Client: What is the target, and where does the binder sit?

Consultant: It is a regulator of nucleoside diphosphate kinase from Sporomusaceae, possibly one domain of it. The site spans helices, strands and loops, combining hydrophobic side chains with polar edges.

Client: The binder is a nanobody, numbered sequentially rather than by an antibody scheme.

The target sequence is: MRKITMKGLIRVSKTIFITSSDKEKLLKMIGLEKEFHVGDKDYLQNLGRELEQAVVVQPEEIPGDVITMRSQAVLQDLDNDEQMTWTLVYPAEADLAENKISVLAPVGTAMLGYRVGDVVNWEIPSGLIRLQVKEILFQPEASGNFEL

The starting nanobody is: EVQLVESGGGLVQPGGSLRLSCAASGRTFRDYAMAWFRQAPGQEREFVAGIDYDGDGTLYADSVRGRFTNSRDNSKNTLYLQMNSLRAEDTAVYYCAAITILLVGNMREAEAFQYWGQGTLVTVSS

Co-folded model of the target and the binder:
């Protein structure tokens, strides 16, 4: 009997604009995450491939409509019109009570590098989830916050 | 929107065993990763065990590895914690926690979970 596994956090690959520092941190963390977590991590492998092909830029060169590390964005579930406001963070900073989503969570791997208007589709055991980026409320690079 | 109810706590002697249950309702259980945390008086919540949505993968705190077994039955919407070889330091309120697989992050951190039960007390008296 074939076990039904969750293969299908399926999404279309994207072009990521990123600083060299964030790229290096994320690739390292993806490697560690796979060693200490169980289950199917295809979405992490996909993020790793996207990071390898990312456009590495200075913080000032990142387009203002792109979700970056520590950006705060509003997403909308296109099936029920529910909106969520999330801040994309590194794993150690995740806190769902404060709406801080790990970049290594499935939705987080999709959010990084997405632009306003982009839609992510996720296939989960109960069905298809479609989330659209509605608005970026805060992007560190656009505010001049490049540190540290 | 997801409701979690723990049961099975009680008083037990050192070396004894207990089995905790966590019944889930309100949403499709199979879309959730689950964890057990515990909190002793005056302490922060501490990770005990985690399990992926389908039961194939499990994580354990070092302090319970080899003594506790985390499992789930998706047909009954129930998470289980089998606790063997109990020690006085296992005394705590045990909490069930859930997170949609879309948002799952570091399951060792309490901040990674959306939904929590009210807890069940386990007392291991020496």
């Amino acid at each position: 009997m074939r076990k039904i596994t969750m293969k299908g956090l399926i999404r279309v690959s994207k072009t990521i604009f990123i600083t060299s520092s964030d790229k290096e941190k994320l690739l390292k963390m993806i490697g560690l995450e796979k060693e200490f977590h169980v289950g199917d991590k295809d979405y992490l492998q996909n993020l790793g491939r996207e990071l390898e092909q990312a456009v590495v830029v200075q913080p000032e060169e990142i387009p203002g409509d792109v979700i970056t590390m520590r950006s705060q964005a509003v997403l909308q579930d296109l099936d029920n019109d529910e909106q969520m406001t999330w801040t994309l963070v590194y794993p150690a900073e995740a806190d769902l009570a404060e709406n801080k989503i790990s970049v290594l969570a499935p939705v987080g791997t999709a959010m990084l590098g997405y632009r306003v208007g982009d839609v992510v589709n996720w296939e989960i055991p109960s069905g298809l989830i479609r989330l659209q980026v509605k608005e970026i409320l805060f992007q560190p690079e656009a505010s001049g916050n490049f540190e540290l | 929107e997801v409701q979690l109810v723990e049961s099975g706590g009680g008083l037990v002697q050192p070396g004894g065993s207990l089995r905790l249950s966590c019944a889930a309702s309100g949403r499709t259980f199979r879309d959730y990763a689950m964890a057990w945390f515990r909190q002793a008086p005056g302490q922060e919540r501490e990770f005990v065990a985690g399990i992926d949505y389908d039961g194939d993968g499990t994580l354990y705190a070092d302090s319970v590895r080899g003594r506790f077994t985390n499992s789930r039955d998706n047909s009954k919407n129930t998470l289980y914690l089998q606790m063997n070889s109990l020690r006085a330091e296992d005394t705590a309120v045990y909490y069930c926690a859930a997170i949609t697989i879309l948002l799952v992050g570091n399951m060792r951190e309490a901040e990674a979970f959306q939904y929590w039960g009210q807890g069940t007390l386990v007392t291991v008296s020496s």

What are the answers based on?

Consultant: Every structure is a computed model, and every outcome is a prediction from those models, not a measurement. Each trial mutates the best nanobody so far, the baseline, and is compared with it.

Client: What happens with R30E, T58R and F113Y?

Consultant: Predicted binding is essentially unchanged, so the start remains the baseline. CDR1 position 30 rests on the target's Pro125 with either charge. Positions 58 and 113 only graze target Val38 and Leu96, respectively, before and after.

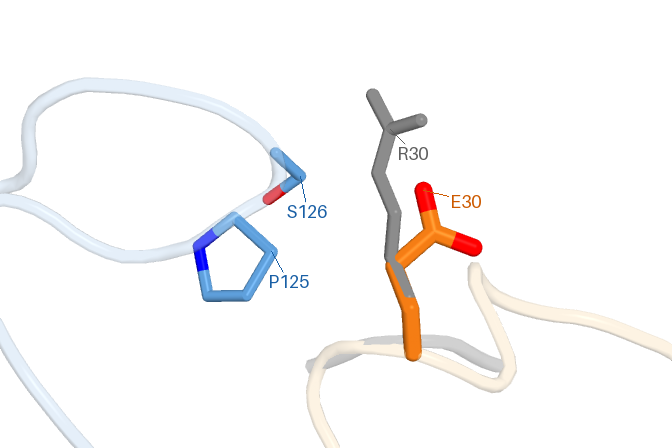
R30E near target Pro125 and Ser126, with the old side chain gray, the new one orange and target residues blue. In every panel, a dashed line is a polar contact in that particular model; the description keeps to bonds found in a majority of the models.

Client: And Y53H with G57D, in CDR2?

Consultant: The pair is predicted to improve binding and becomes the baseline. Gly57 hardly reaches the target's Val38, whereas Asp57 packs against it and hydrogen bonds to the backbone of target Gly39. Binder Leu59 also gains target Phe36. His53 gives up the tyrosine's contact with target Met6 and only brushes Pro125. The new polar anchor is a plausible cause, but neither mutation is tested alone.

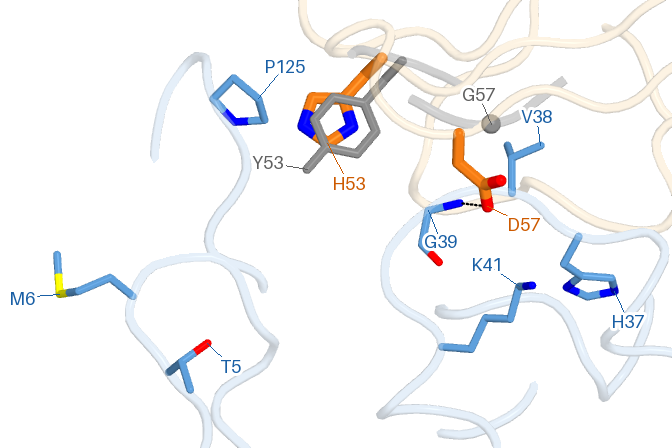
Y53H and G57D with target Met6, Val38, Gly39 and Pro125.

Client: How does L59N fare?

Consultant: It is expected to hurt and is dropped. Leu59 lies against the target's Phe36 and Val38, which the polar asparagine scarcely touches. Binder Met107 also loses its backbone hydrogen bond to that phenylalanine. This patch seems to prefer a hydrophobic partner.

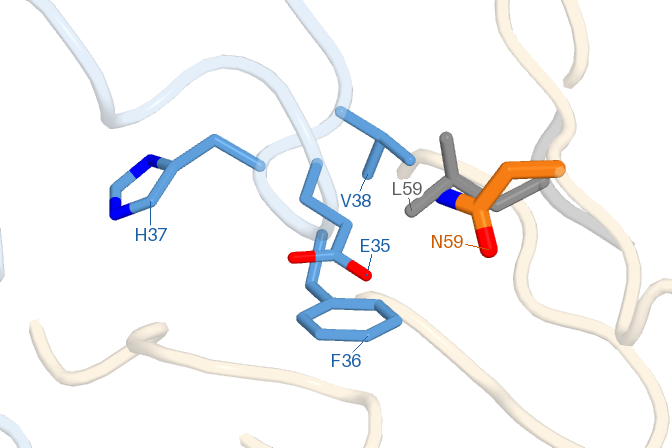
L59N beside target Phe36, His37 and Val38.

Client: What about R30D, D31V and M107L?

Consultant: The modelled interface deteriorates sharply, so the baseline stays. Asp31 hydrogen bonds to the target's Ser126, including its backbone; valine's side chain cannot, and it keeps only target Ile124. Asp30 pulls back from target Pro125, and Leu107 retains target Val38 but lacks the backbone bond to Phe36. Binder Leu102 and Glu111 shed contacts too. The lost hydrogen bonds may matter, though blame cannot be assigned.

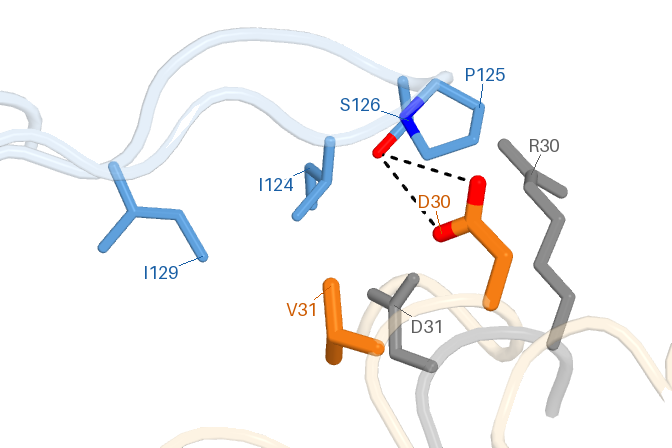
D31V and R30D near target Ile124, Pro125 and Ser126.

Client: Take N106I, R108L and A112M, in CDR3.

Consultant: This is a much poorer predicted binder and is discarded. Asn106 and Arg108 both lean on the target's Phe36, the asparagine also on Glu33. In the variant the pose shifts: Ile106 meets target Lys3, Leu108 skims Met1, and Met112 reaches Ala94. Binder Asp57 loses its bond to target Gly39. The added hydrophobicity appears not to compensate for the lost contacts.

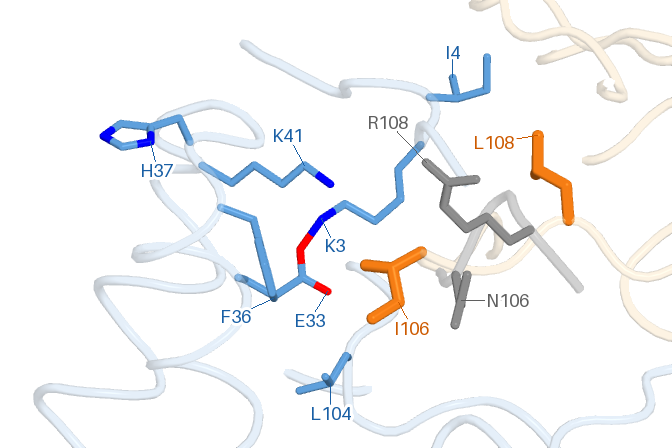
N106I and R108L with target Lys3, Glu33 and Phe36.

Client: And N106I alone?

Consultant: Predicted binding is reduced, though less severely, and the baseline holds. Isoleucine trades the target's Glu33 and Phe36 for Pro91, while binder Leu59 loses target Phe36 and Val38. A branched, nonpolar side chain may sit badly here, unsettling its neighbours.

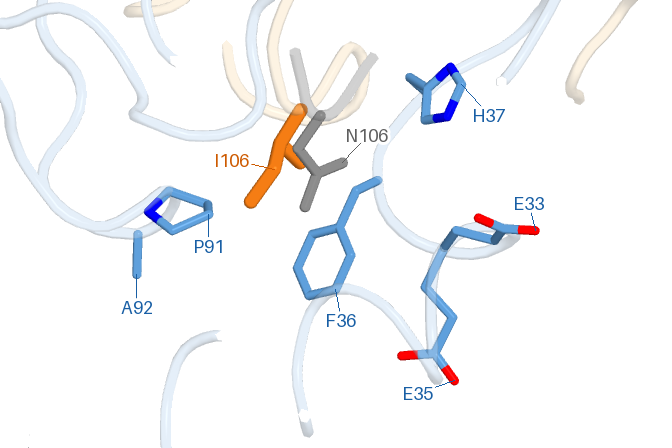
N106I among target Glu33, Phe36 and Pro91.

Client: What do D31Y, I101Y and N106D do?

Consultant: They are predicted to impair binding greatly and are not kept. No reliable pose emerges, so the new contacts are unknown. In the baseline, Asp31 bonds to target Ser126, Ile101 covers target Ile124 and Pro125, and Asn106 adjoins target Glu33, which could repel an aspartate. Any of the three might be responsible.

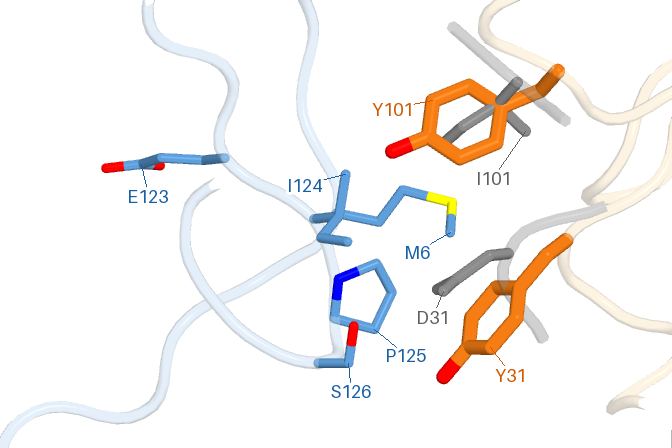
D31Y and I101Y near target Ile124, Pro125 and Ser126.

Client: How about L102R?

Consultant: It is expected to hurt badly and is rejected. Leu102 nestles among the target's Val107, Trp122, Ile124 and Ile129, with a backbone hydrogen bond to that valine. The arginine variant cannot be placed with confidence, probably because burying a charge among these hydrophobic residues is costly.

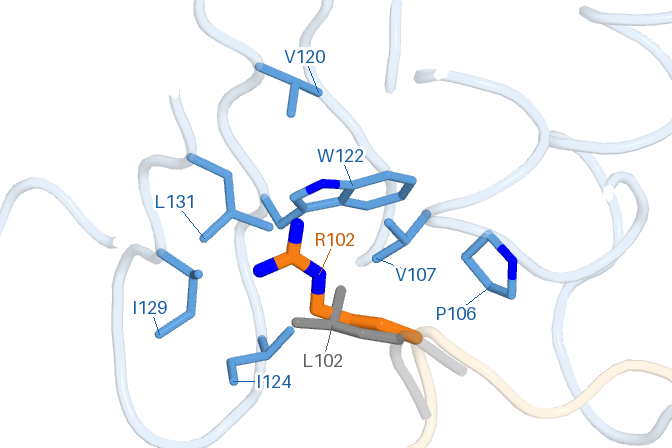
L102R laid onto the earlier design's pose, with target Val107, Trp122, Ile124 and Ile129.

Client: And L102W with N106M and M107Q?

Consultant: Predicted binding is greatly reduced, and the baseline stands. Again there is no trustworthy pose. Tryptophan may be too large for the leucine's pocket, but the other mutations replace residues touching the target's Glu33, Phe36 and Val38, so the cause remains open.

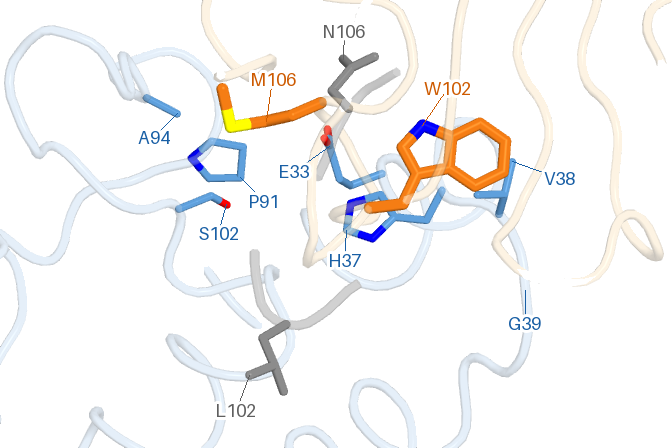
L102W and N106M laid onto the earlier design's pose, with target Glu33, His37, Val38 and Pro91.

Client: What follows from D31L and N106D?

Consultant: They make a far poorer predicted binder, which is set aside. The model settles on no convincing arrangement. Leucine cannot reproduce Asp31's side-chain hydrogen bonding at target Ser126, and Asp106 could put like charges together at target Glu33. Both explanations are inferences, and this pair cannot separate them.

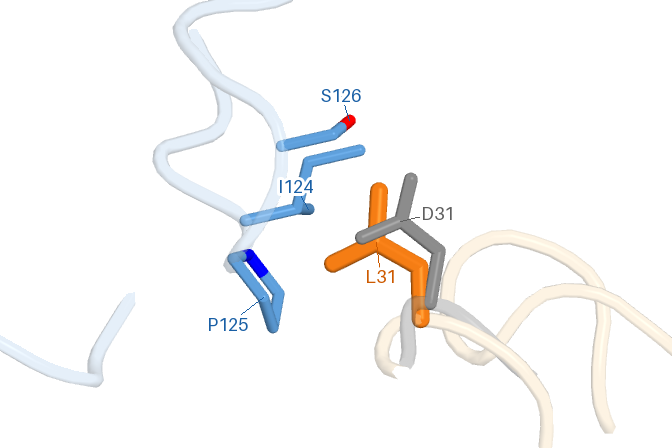
D31L laid onto the earlier design's pose, beside target Ile124, Pro125 and Ser126.

Client: What about R30I and G105S?

Consultant: Predicted binding stays about level, and neither is carried forward. Ile30 rests on the target's Pro125 just as arginine and glutamate do. In CDR3, Ser105 keeps glycine's faint contacts with target Glu33, Phe36 and His37, and also brushes Ser102 and Ala105. A small side chain apparently fits.

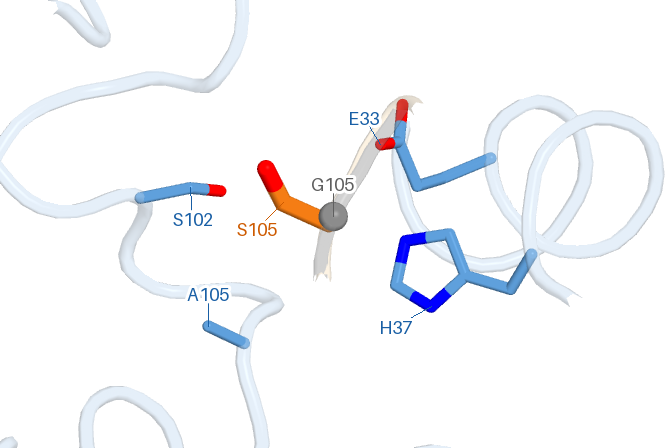
G105S with target Glu33, His37, Ser102 and Ala105.

Client: How does A112E do?

Consultant: The modelled interface improves, and Glu112 joins the baseline. Alanine barely reaches the target's Leu96, while the longer glutamate packs on target Ala94. Extra reach may help, but methionine also reaches that alanine in a much poorer triple mutant. No salt bridge appears, so the contacts leave the role of charge unexplained.

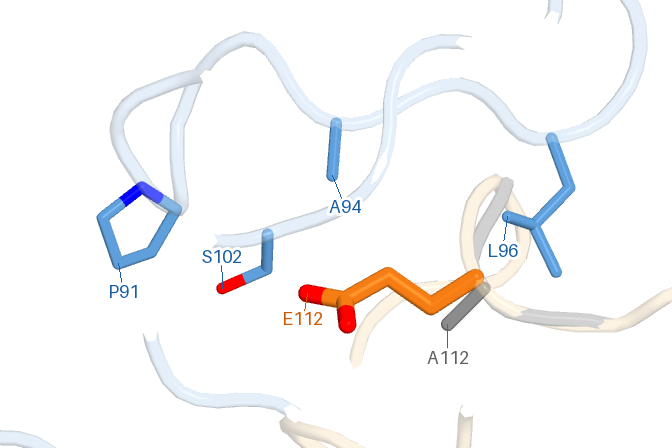
A112E beside target Ala94 and Leu96.

Client: And G105L?

Consultant: It is predicted to impair binding severely and is not adopted. Where glycine merely skims the target's Phe36 and His37, leucine presses on target Phe36, Pro91, Leu104 and Ala105. Yet binder Asp52, Leu59 and Val104 lose target Gly39, Phe36 and Pro106, respectively. Since serine is tolerated, leucine's bulk probably wedges the surfaces apart.

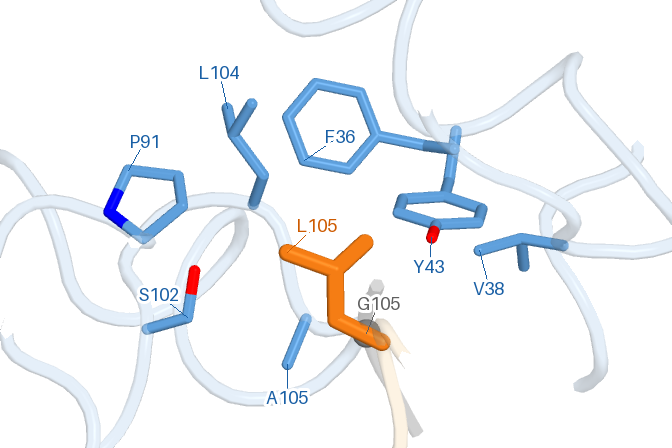
G105L among target Phe36, Pro91, Leu104 and Ala105.

Client: What does F113L do?

Consultant: It leaves predicted binding about the same, so Phe113 stays. Either side chain only grazes the target's Leu96. Binder Asp57 loses its packing on target Val38, and binder Met107 its backbone bond to target Phe36, suggesting that neither contact is indispensable.

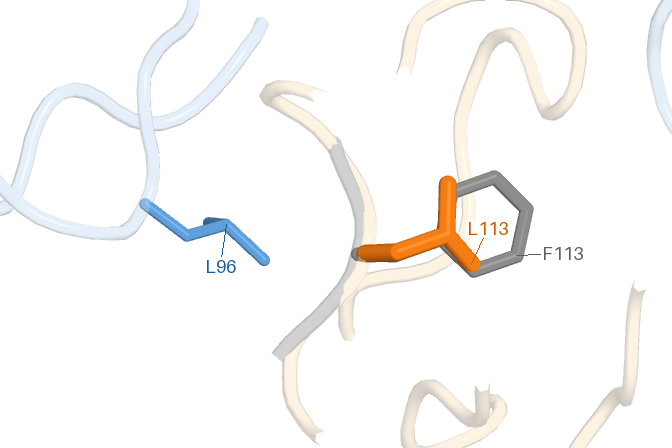
F113L next to target Leu96.

Client: And D52F, L102A and F113L together?

Consultant: The combination is expected to hurt, leaving the baseline in place. Phe52 makes no lasting contact where aspartate meets the target's Val38 and Gly39, and binder Asp57 loses its bond to that glycine. Ala102 keeps the backbone bond to target Val107 but none of leucine's packing. Leu113 still grazes target Leu96 and is neutral alone, so the other two are likelier causes.

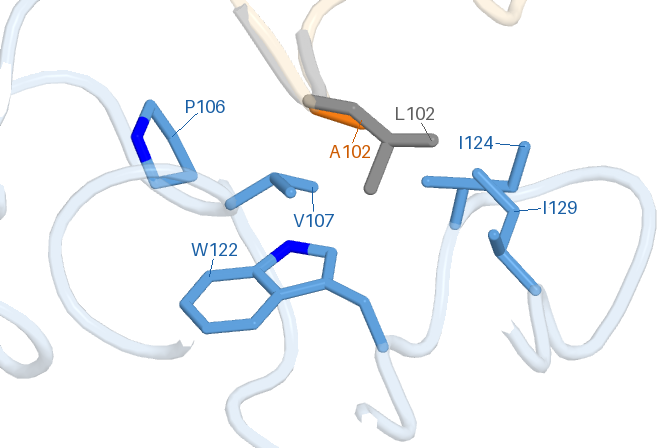
L102A with target Val107, Trp122, Ile124 and Ile129.

Client: What about T28S, I101F and M107Y?

Consultant: This is a better predicted binder, and all three enter the baseline. Ser28 loses threonine's faint touch on the target's Ser126. Phe101 keeps target Ile124 but leaves Pro125, and Tyr107 moves from target Phe36 and Val38 to His37. The pose shifts, so binder Asp52 exchanges target Val38 and Gly39 for a salt bridge with Lys41, and binder Asp57 hydrogen bonds to target His37. These polar contacts may explain the gain, but no single mutation can be credited.

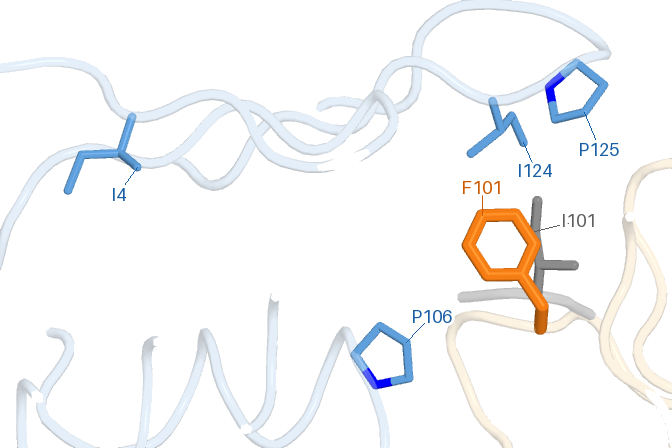
I101F with target Pro106, Ile124 and Pro125.

Client: And L103D?

Consultant: Predicted binding is drastically reduced, and the mutation is discarded. Leu103 packs against the target's Trp86, Ile101 and Val107. With aspartate there is no credible pose, probably because the carboxylate would have to shed water in a hydrophobic hollow.

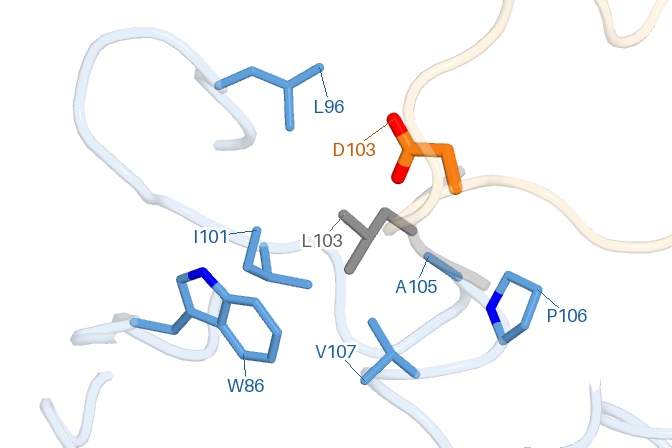
L103D with target Trp86, Ile101 and Val107.

Client: Which design is best overall?

Consultant: The one carrying T28S, Y53H, G57D, I101F, M107Y and A112E. It is a far better predicted binder than the start, and its interface is modelled with confidence.

Its sequence is: EVQLVESGGGLVQPGGSLRLSCAASGRSFRDYAMAWFRQAPGQEREFVAGIDHDGDDTLYADSVRGRFTNSRDNSKNTLYLQMNSLRAEDTAVYYCAAITFLLVGNYREAEEFQYWGQGTLVTVSS

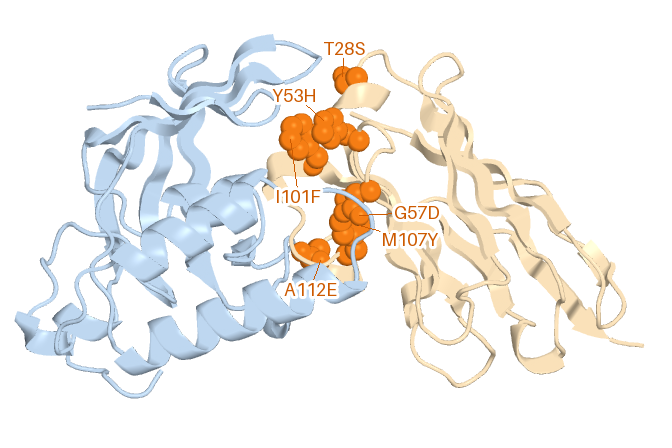
The final complex, with the target pale blue, the binder pale orange and side chains that differ from the start as orange spheres.

Client: So what does this target want from a binder?

Consultant: The predictions favor a hydrophobic CDR3 core with polar anchors around it. Binder Leu102 fits against target Val107, Trp122 and Ile124, and binder Leu103 against target Trp86, Ile101 and Val107. Beside them, binder Phe101 covers target Ile124. In CDR2, position 59 suits a hydrophobic residue facing target Phe36.

The favored anchors are mostly acidic. Binder Asp31 hydrogen bonds to target Ser126, although it is never mutated alone. Binder Asp52 and Asp57 pair with target Lys41, the latter also bonding to His37 and the Val38 and Gly39 backbone. Binder Arg108 forms a salt bridge with target Glu33, Glu111 makes a backbone bond to target Leu96, and Glu112 packs on target Ala94. Asparagine is preferred at binder position 106, while 30 and 113 look permissive.

The predictions argue against arginine at binder position 102, aspartate at 103, bulk at 105, isoleucine at 106 and asparagine at 59. Extra hydrophobic contact is a poor bargain when it displaces contacts already in place.